The binder sits on a mixed patch of the target: strands offering aromatic and aliphatic side chains, a neighbouring helix rich in leucine, and arginines scattered through both. The target is the small ribosomal subunit protein bS6 from Tremblaya princeps, and the binder is an antibody Fv. Complexes and binding effects here are all computed, the effects by scoring modelled interfaces; nothing was measured.

Target: MTYYDIAYIVDPRSQDPASLESDITRHVTACGGVVHGLENWGVTVLAYPVNGATRAVRCQAGIECHSRALSSIRRTLAHSALRHLVMKRRRNITDALLLALRAGAEGNSPRRRK
Starting binder, HC then LC: VH: QVQLVQSGAEVKKPGSSVKVSCKASGYTSDKDGDNWVRQAPGQGLEWMGRIIPKYDSTDYNGKFKGRVTITADKSTSTAYMELSSLRSEDTAVYYCARGINYNSYFEYWGQGTLVTVSS VL: DIVMTQTPLSLPVTPGEPASISCRSSKSVLDVFGALELYWYLQKPGQSPQLLIYQATERYSGVPDRFSGSGSGTDFTLKISRVEAEDVGVYYCAQGLELPFTFGGGTKVEIK

The predicted pose of the binder on its target:
């Protein structure tokens, strides 16, 4: 079991944040994992439009699961979230929730994916 | 709406400690950060640290080298900042400031508490 | 630490004229959610700071529309379209991306 911190943004016009939290919880618990926290940080203005959205709901999930469960969660977020980032954590979610705002702990420079 | 009311001004000797309180009224949440910011006379703003009560999680500015302790009492909606080993350069107005729902910007500020450190 | 650099340090203005304040961060303030963690505060004489702008461009509730924020990357601007007497004070930019949270050195706006 490994700790993961997942930051993701949701367009509330096309995806209910609560439904996505439920989907994440279902995948985690189905594989014997633990959901340590689910946080809704409210609406934010995006610096750049993402898939046509200029505003999104900021969401964070702290989970403990096997890597197999993580694959299901990544697929769900790729389908339903505007963006997501999965960060492997050495410690539990309590510390990790605050690190999502500190993207600098993993580097502040944008990375492009090809 | 939230109001933040701080304890009154203090005069302290070098080497002593000060503990400033900040009582919140109105709607509050344990997801709100209790931040402390100081301002020396004629100078700018300096973030000292914060506590997020939901997780009992504290973060401190390393410039203070462990002289700062921030606590919160949920039952009284009161946060505290204690600064130890006071020096004359610690003479400043100390503000509590609240970031709502994990935000790192401060929507509400206390009135400020002047702490004067002199012999 | 992220260093926040404001210019000018002092800005004498005539009422009714525009004002512009620059803030530059030593690194990008874009967070993992895609939001800019750059804020503007005003400290009027004898008062506590008050929030004007959050996330680089968003006016806080109750802030007049003569205030606007803009910028991207590391270069940010606060504009006042027509300065009023009540706008005097010290303006601070701030970043909320990384601990420790840091402020710019301030820009004193005063009536000349």
């Amino acid at each position: 079991m490994t700790y993961y911190d997942i930051a993701y943004i949701v367009d509330p016009r096309s995806q209910d944040p609560a439904s996505l939290e439920s989907d994440i919880t279902r995948h985690v618990t189905a594989c014997g994992g633990v959901v340590h926290g689910l946080e809704n940080w409210g609406v934010t203005v995006l610096a750049y439009p993402v898939n046509g959205a200029t505003r999104a709901v900021r969401c964070q999930a702290g989970i403990e699961c096997h890597s197999r469960a993580l694959s299901s969660i990544r697929r769900t977020l790729a389908h339903s979230a505007l963006r997501h980032l999965v960060m492997k954590r050495r410690r539990n979610i309590t510390d990790a929730l605050l690190l999502a705002l500190r993207a600098g702990a993993e580097g502040n420079s944008p990375r492009r994916r090809k | 709406q939230v109001q933040l009311v701080q304890s009154g001004a203090e005069v302290k000797k070098p080497g002593s400690s000060v503990k400033v309180s900040c009582k919140a009224s109105g709607y509050t949440s344990d997801k709100d950060g209790d931040n402390w910011v100081r301002q020396a006379p004629g100078q700018g703003l300096e973030w000292m640290g914060r506590i997020i009560p939901k997780y009992d999680s504290t973060d401190y500015n390393g410039k203070f080298k462990g002289r700062v302790t921030i606590t919160a009492d949920k039952s009284t909606s009161t946060a505290y900042m204690e600064l130890s080993s006071l020096r004359s350069e610690d003479t400043a107005v100390y503000y509590c400031a609240r970031g709502i729902n994990y935000n790192s910007y401060f929507e509400y500020w206390g009135q400020g508490t002047l702490v004067t450190v002199s012999s | 630490d992220i260093v926040m650099t404001q210019t000018p340090l002092s800005l004498p203005v005539t009422p009714g004229e525009p004002a512009s304040i620059s803030c530059r961060s030593s690194k990008s303030v874009l967070d993992v959610f895609g939001a800019l963690e750059l804020y503007w505060y005003l400290q009027k004489p004898g008062q506590s700071p008050q929030l004007l702008i959050y996330q680089a461009t968003e006016r806080y509730s109750g802030v007049p529309d003569r205030f606007s924020g803009s910028g991207s990357g590391t270069d940010f601007t606060l504009k006042i379209s027509r300065v009023e007497a009540e706008d005097v004070g010290v303006y601070y930019c701030a970043q909320g991306l990384e601990l420790p949270f840091t402020f710019g050195g301030g820009t004193k706006v005063e009536i000349k």

Numbering runs sequentially along each chain. In the starting model, HC K54 and Y55 reach target E39, HC D59 pairs with target R102, and HC N101 and Y102 sit on target W41. LC F33 covers target A7, I9, W41 and R58, while LC E58 pairs with target R55. Each step below is compared with the running best.

Step 1 is HC Y55->M + HC Y102->R + LC L30->I. On this prediction, the trio would make binding far weaker. HC Y55 (CDR-H2) and HC Y102 (CDR-H3) both H-bond to target E39, and Y102 also lies against W41; LC L30 (CDR-L1) only grazes A47 and Y48. The model gives no pose worth trusting for the variant, so its new contacts can't be read. Losing two tyrosines beside E39 and W41 is a plausible cause, but the swaps aren't separated. The start stays the running best.

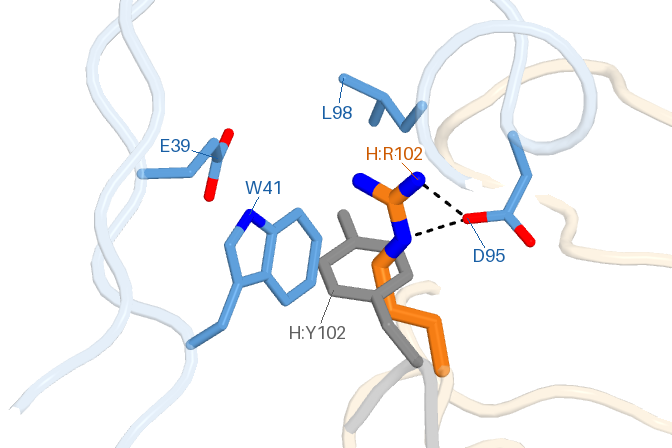
Close-up of HC Y102->R (old side chain gray, new one orange) with target E39, W41, D95 and L98 in blue. These views use one predicted model apiece and draw its polar contacts as dashes; the discussion ignores those that don't recur across predictions.

Step 2 is HC S57->A + LC G34->N. For this binder, the pair is predicted to be binding-neutral. LC G34 (CDR-L1) shares a backbone-to-backbone H-bond with target A47; N34 keeps it and adds H-bonds to Y48's side chain and backbone. HC S57 (CDR-H2) gives up a slight touch on L98, and HC D59 loses its salt bridge with R102. The new polar contacts may simply be offset by that lost ion pair. The running best is unchanged.

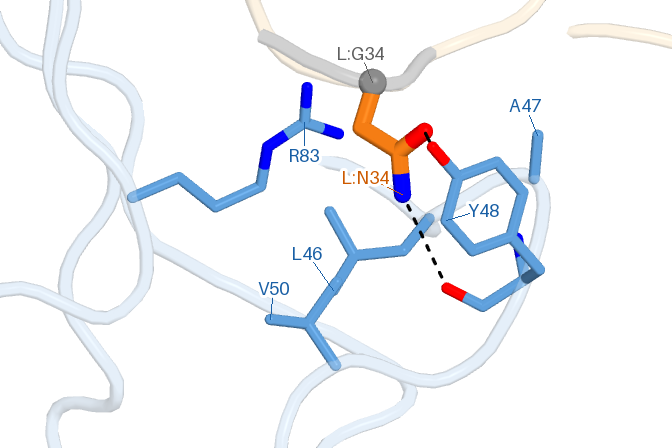
Close-up of LC G34->N with target L46, A47, Y48, V50 and R83.

Step 3 returns to that glycine with LC G34->M + LC F101->Y. The variant is predicted to gain affinity for the target. M34 keeps the backbone H-bond to A47 and now covers target I9, Y48 and R83, where glycine had no side chain to offer. Residue 101 (CDR-L3) makes no lasting contact either way. The pose shifts: LC V32 trades L85 for R102, LC L97 reaches A103, and HC D59 loses R102. My inference is that methionine's greasy chain suits I9 and Y48. Both swaps are carried forward in a new running best.

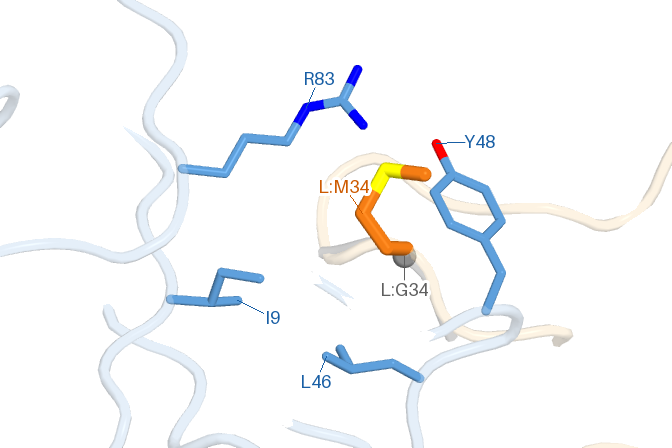
Close-up of LC G34->M with target I9, L46, Y48 and R83.

Step 4 is HC N101->Y + LC E58->W. When the pair is modelled, the complex with the target is predicted to be strongly destabilized. HC N101 (CDR-H3) H-bonds to the backbone of target W41 and rests on its side; LC E58 (CDR-L2) touches V45 and forms a salt bridge with R55. No reliable pose comes back for the variant. Tryptophan has no charge to pair with R55, which may contribute, though N101->Y could matter as much. Neither swap is kept.

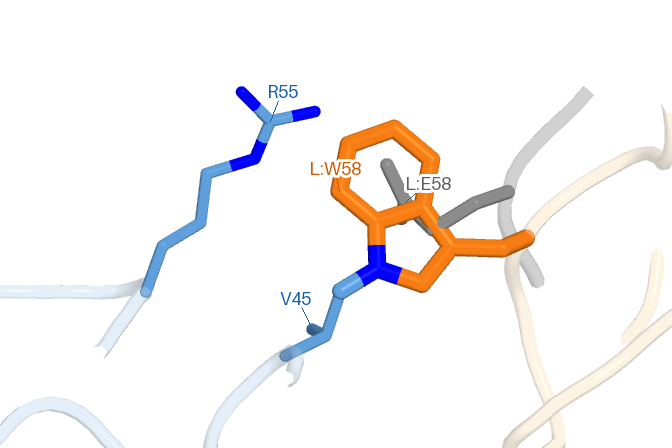
Close-up of LC E58->W with target V45 and R55.

Step 5 is HC D56->Y + LC F33->V + LC E98->I. On this prediction, the trio would make binding far weaker. LC F33 (CDR-L1) is the substantial contact, lying over target A7, I9, W41 and R58. HC D56 (CDR-H2) and LC E98 (CDR-L3) only brush K114 and A103. Again the modelled pose is too uncertain to interpret. Valine is smaller and not aromatic, so it probably covers that patch poorly, but the other swaps aren't ruled out. The running best stands.

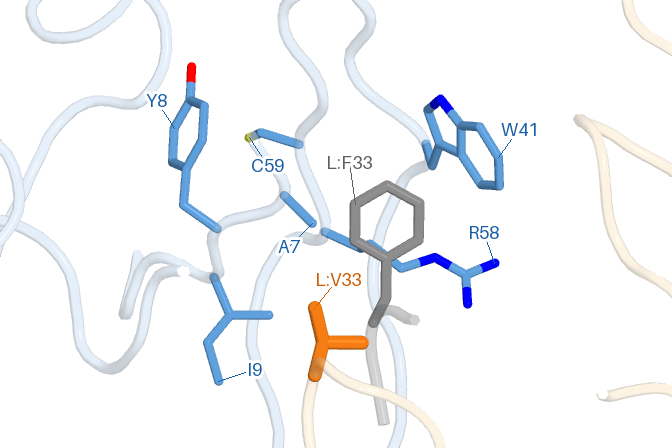
Close-up of LC F33->V with target A7, Y8, I9, W41, R58 and C59.

Step 6 changes three CDR-H2 positions, HC R50->I + HC Y55->A + HC T58->Y. For this binder, the trio is predicted to help binding. A55 gives up Y55's H-bond to E39 and its contact with T94, keeping only light touches on A96 and R112. I50 grazes L99, where R50 had no lasting contact. Y58 goes from nothing to lying along target R111, R112 and R113, with H-bonds to the backbones of R111 and R113. As the pose shifts, HC D59 pairs with R111 and LC V32 regains L85. An aromatic ring against this arginine-rich tail is a likely contributor, though the trio is only tested together. All three swaps go into the new running best.

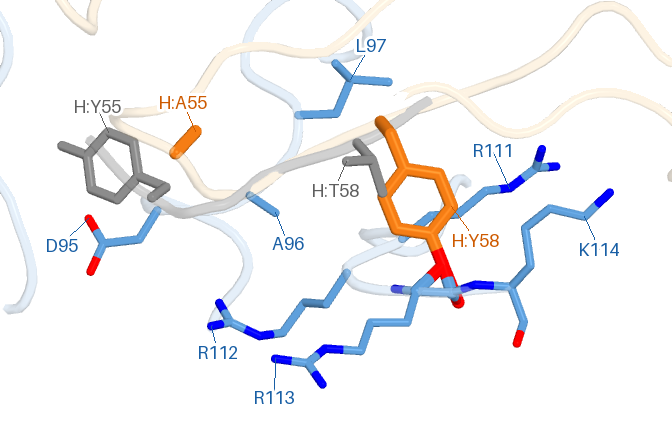
Close-up of HC T58->Y and HC Y55->A with target D95, A96, L97, R111, R112, R113 and K114.

Step 7 is HC Y58->W + LC L36->W. The variant is predicted to gain affinity for the target. W58 still covers R111 and R112 but loses R113 and both backbone H-bonds. W36 (CDR-L1) stays on A47, as L36 did. HC A55 now meets L98, while the salt bridges from HC D59 to R111 and LC D31 to R102 disappear. The listed contacts don't really explain the gain; larger aromatic surfaces may help. Both tryptophans join the running best.

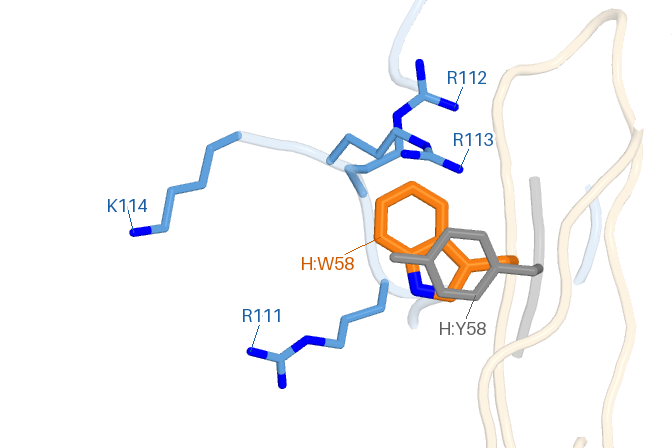
Close-up of HC Y58->W with target R111, R112, R113 and K114.

Step 8 is LC V32->F + LC G96->T. When the pair is modelled, the complex is predicted to be strongly destabilized. LC V32 (CDR-L1) touches target A7, L85 and R102 and shares a backbone-to-backbone H-bond with R102; LC G96 (CDR-L3) also H-bonds to R102 through its backbone. F32 turns to R83 and H84, keeping A7 and L85, and T96 has no lasting contact. LC E37 also leaves R102, LC M34 leaves I9 and HC A55 leaves L98. The added bulk may be pushing the light chain off R102. The pair is dropped.

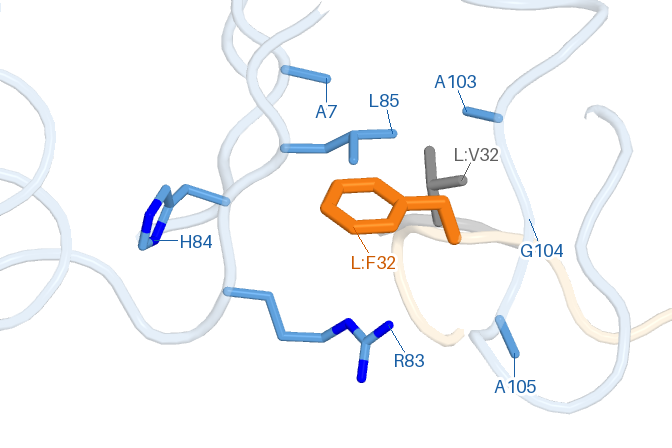
Close-up of LC V32->F with target A7, R83, H84, L85, A103, G104 and A105.

Step 9 is HC D56->S + LC D31->T + LC L97->M. On this prediction, the trio would make binding weaker. LC D31 (CDR-L1) lies against target R102, and T31 has no lasting contact. LC L97 (CDR-L3) covers R102 and A103, while M97 just grazes A100 and L101. HC residue 56 makes no lasting contact in either version. The pose shifts, moving HC I50 and I52 from L99 to L97, costing HC A55 its L98 contact and giving HC S57 an H-bond to D95. Threonine brings no negative charge to R102, a reasonable partial explanation. The running best stays.

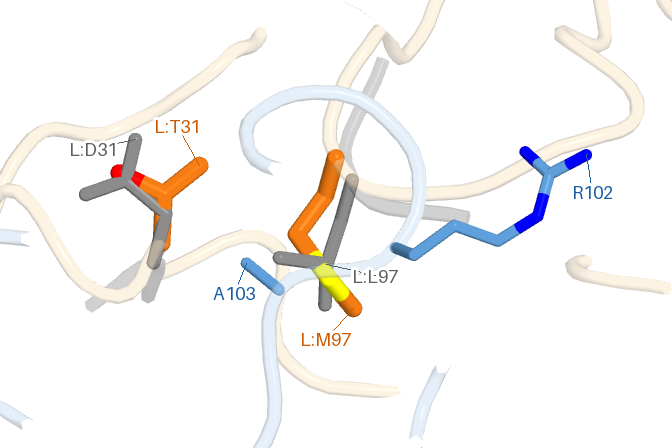
Close-up of LC L97->M and LC D31->T with target R102 and A103.

Step 10 is HC I50->V + HC W58->Y. For this binder, the pair is predicted to be binding-neutral. V50 touches target L99 more lightly than I50, Y58 spans R111, R112 and R113, and HC A55 loses L98. Both swaps preserve the general chemistry, aliphatic for aliphatic and aromatic for aromatic, which probably explains the small effect. The running best keeps I50 and W58.

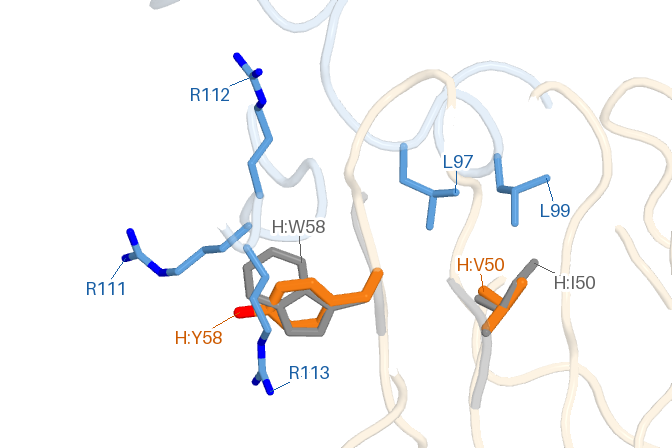
Close-up of HC W58->Y and HC I50->V with target L97, L99, R111, R112 and R113.

Step 11 is HC W58->Y + LC A35->W. The variant is predicted to lose a large amount of affinity for the target. This time Y58 has no lasting contact. W35 (CDR-L1) covers T44 and R58, where A35 only brushed T44, V45 and A47. The pose moves: LC V32 loses A7 and L85, HC A55 loses L98, LC F33 reaches R83 and H84, and LC M34 reaches V50. Since W58->Y was tolerated alongside I50->V, the bulky W35 is the likelier culprit, though not a proven one. Neither swap is retained.

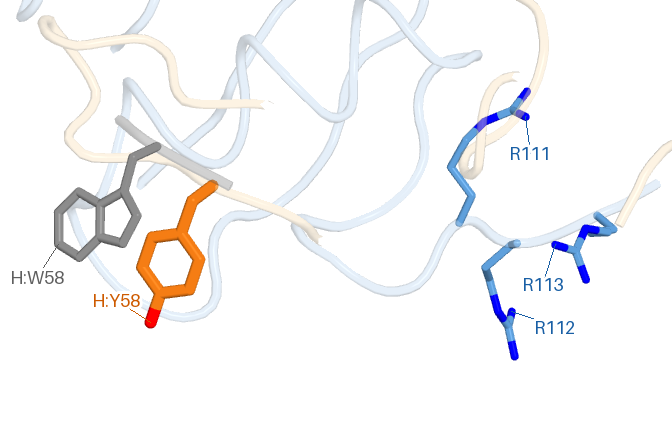
Close-up of HC W58->Y with target R111, R112 and R113.

Step 12 makes two CDR-L3 swaps, LC E98->D + LC Y101->F. When they are modelled, the complex is predicted to be essentially unaffected. E98 skims target A103 and N108, and D98 only A103; Y101's faint touch on R102 vanishes in F101. HC A55 also loses L98. These side chains sit at the margin of the contact, so small changes there probably matter little. The running best is unchanged.

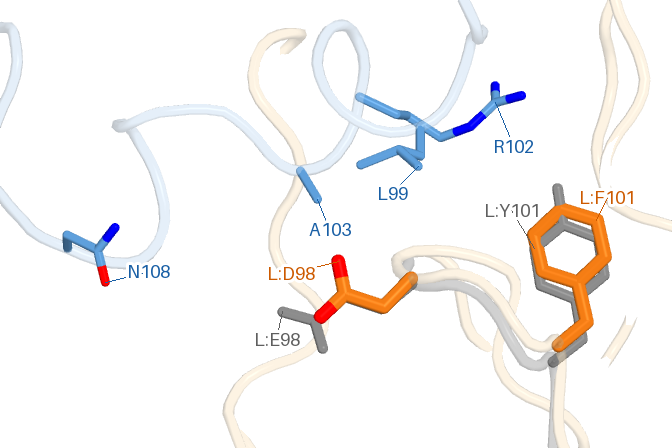
Close-up of LC E98->D and LC Y101->F with target L99, R102, A103 and N108.

Step 13 is HC Y102->W + LC D31->Q. On this prediction, the pair would make binding far weaker. HC Y102 covers target E39, W41 and L98 and H-bonds to R102 through its backbone; LC D31 rests on R102. The variant yields no dependable pose. Glutamine lacks aspartate's negative charge beside R102, but the larger ring at 102 could equally be to blame. The running best holds.

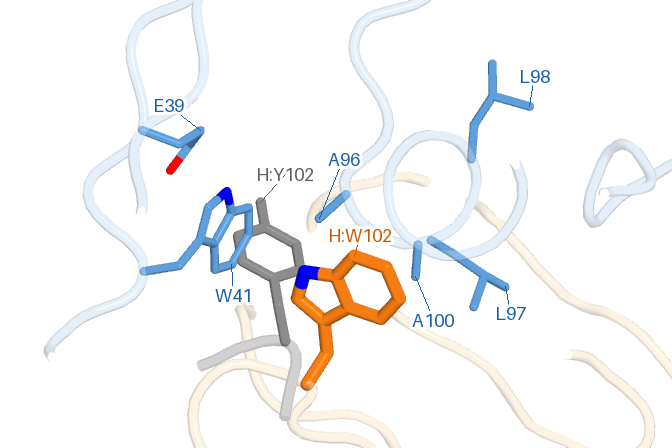
Close-up of HC Y102->W with target E39, W41, A96, L97, L98 and A100.

Step 14 is HC S104->A + LC D31->E. For this binder, the pair is predicted to hinder binding badly. HC S104 (CDR-H3) H-bonds to target R102, and alanine has no hydroxyl to replace that. E31 keeps the charge yet loses its lasting contact with R102. In the shifted pose, HC I50 leaves L99, HC N103 drops its H-bond to R58 and LC V32 leaves A7; new contacts from HC K31 to W41, LC F33 to Y8 and LC Q55 to T44 don't compensate. The lost serine H-bond is a fair suspect, but not an isolated one. Both swaps are discarded.

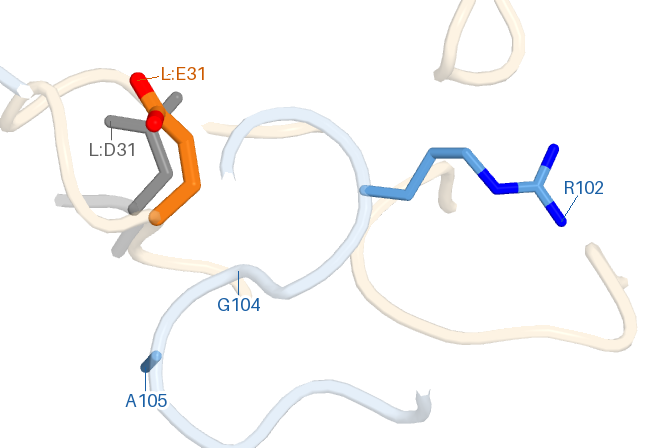
Close-up of LC D31->E with target R102, G104 and A105.

Step 15 is HC I50->Q + LC T57->S. The variant is predicted to lose affinity for the target. Q50 only skims target L99, where I50 made firm contact, and HC W58 loses R112. LC residue 57 (CDR-L2) has no lasting contact before or after. A polar amide is a poor match for leucine, which likely accounts for some of the loss. The running best keeps isoleucine.

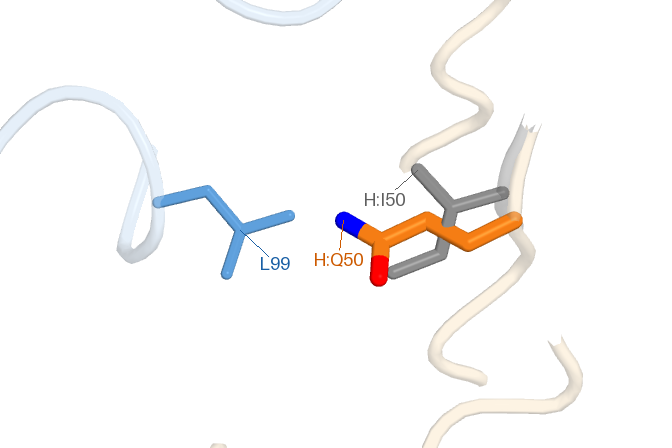
Close-up of HC I50->Q with target L99.

Step 16 is HC Y102->H + LC F33->Y + LC L97->M. When the trio is modelled, the complex is predicted to be destabilized. H102 H-bonds to target W41 and stays against it, but loses E39, L98 and the backbone H-bond to R102. Y33 gains Y8 and loses L101, and M97 loses R102 and A103. The pose shifts: HC I50 and I52 leave L99, HC A55 swaps L98 for D95, and LC L99 reaches target L101. Histidine's smaller ring may cover less here, though three swaps share the result. None is carried forward.

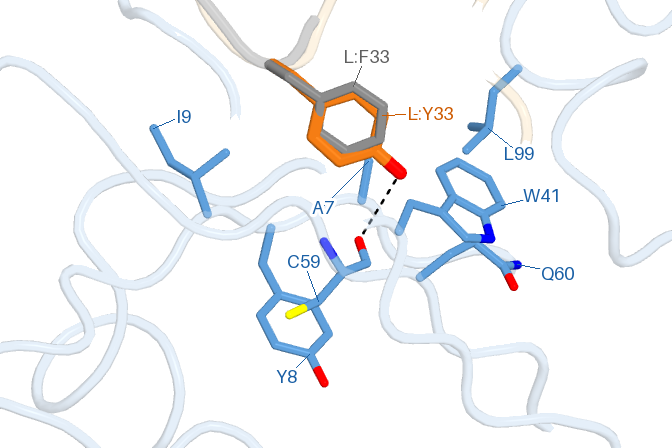
Close-up of LC F33->Y with target A7, Y8, I9, W41, C59, Q60 and L99.

The overall best is therefore the design from step 7, with HC R50->I + HC Y55->A + HC T58->W and LC G34->M + LC L36->W + LC F101->Y relative to the start. Its binding is predicted to be far stronger than the start's.

Final binder, HC then LC: VH: QVQLVQSGAEVKKPGSSVKVSCKASGYTSDKDGDNWVRQAPGQGLEWMGIIIPKADSWDYNGKFKGRVTITADKSTSTAYMELSSLRSEDTAVYYCARGINYNSYFEYWGQGTLVTVSS VL: DIVMTQTPLSLPVTPGEPASISCRSSKSVLDVFMAWELYWYLQKPGQSPQLLIYQATERYSGVPDRFSGSGSGTDFTLKISRVEAEDVGVYYCAQGLELPYTFGGGTKVEIK

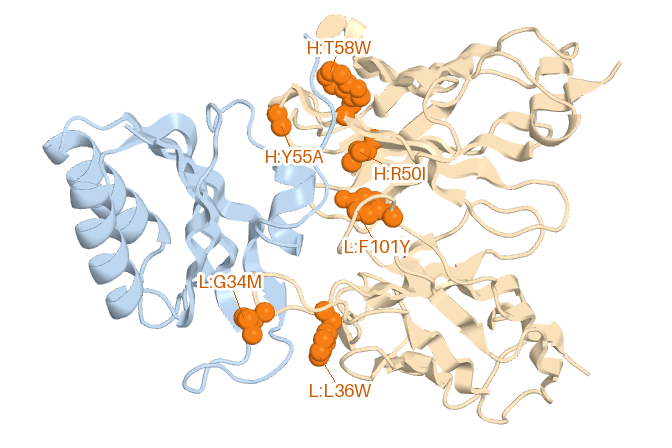
The whole final complex, target pale blue and binder pale orange, with the side chains that differ from the start as orange spheres.

So what does this target want? The predictions favor a greasy, flexible side chain at LC 34, over I9 and Y48, and a large aromatic at HC 58, along the R111 and R112 tail; tryptophan and tyrosine look close there. HC 50 favors an aliphatic residue facing L99, with valine tolerated and glutamine disfavored in its pairing. Keep HC Y102 over E39 and W41, and LC F33 over A7, I9, W41 and R58: every combination that altered either scored worse, though always with other swaps present. The same caution covers LC D31 near R102, where threonine, glutamine and glutamate all appeared in losing sets, and HC S104, whose H-bond also serves R102. Avoid adding bulk at LC 32 or 35, and be wary of replacing LC E58, which starts out paired with R55. The edge of CDR-L3, at LC 98 and 101, seems to tolerate conservative changes and is a lower priority.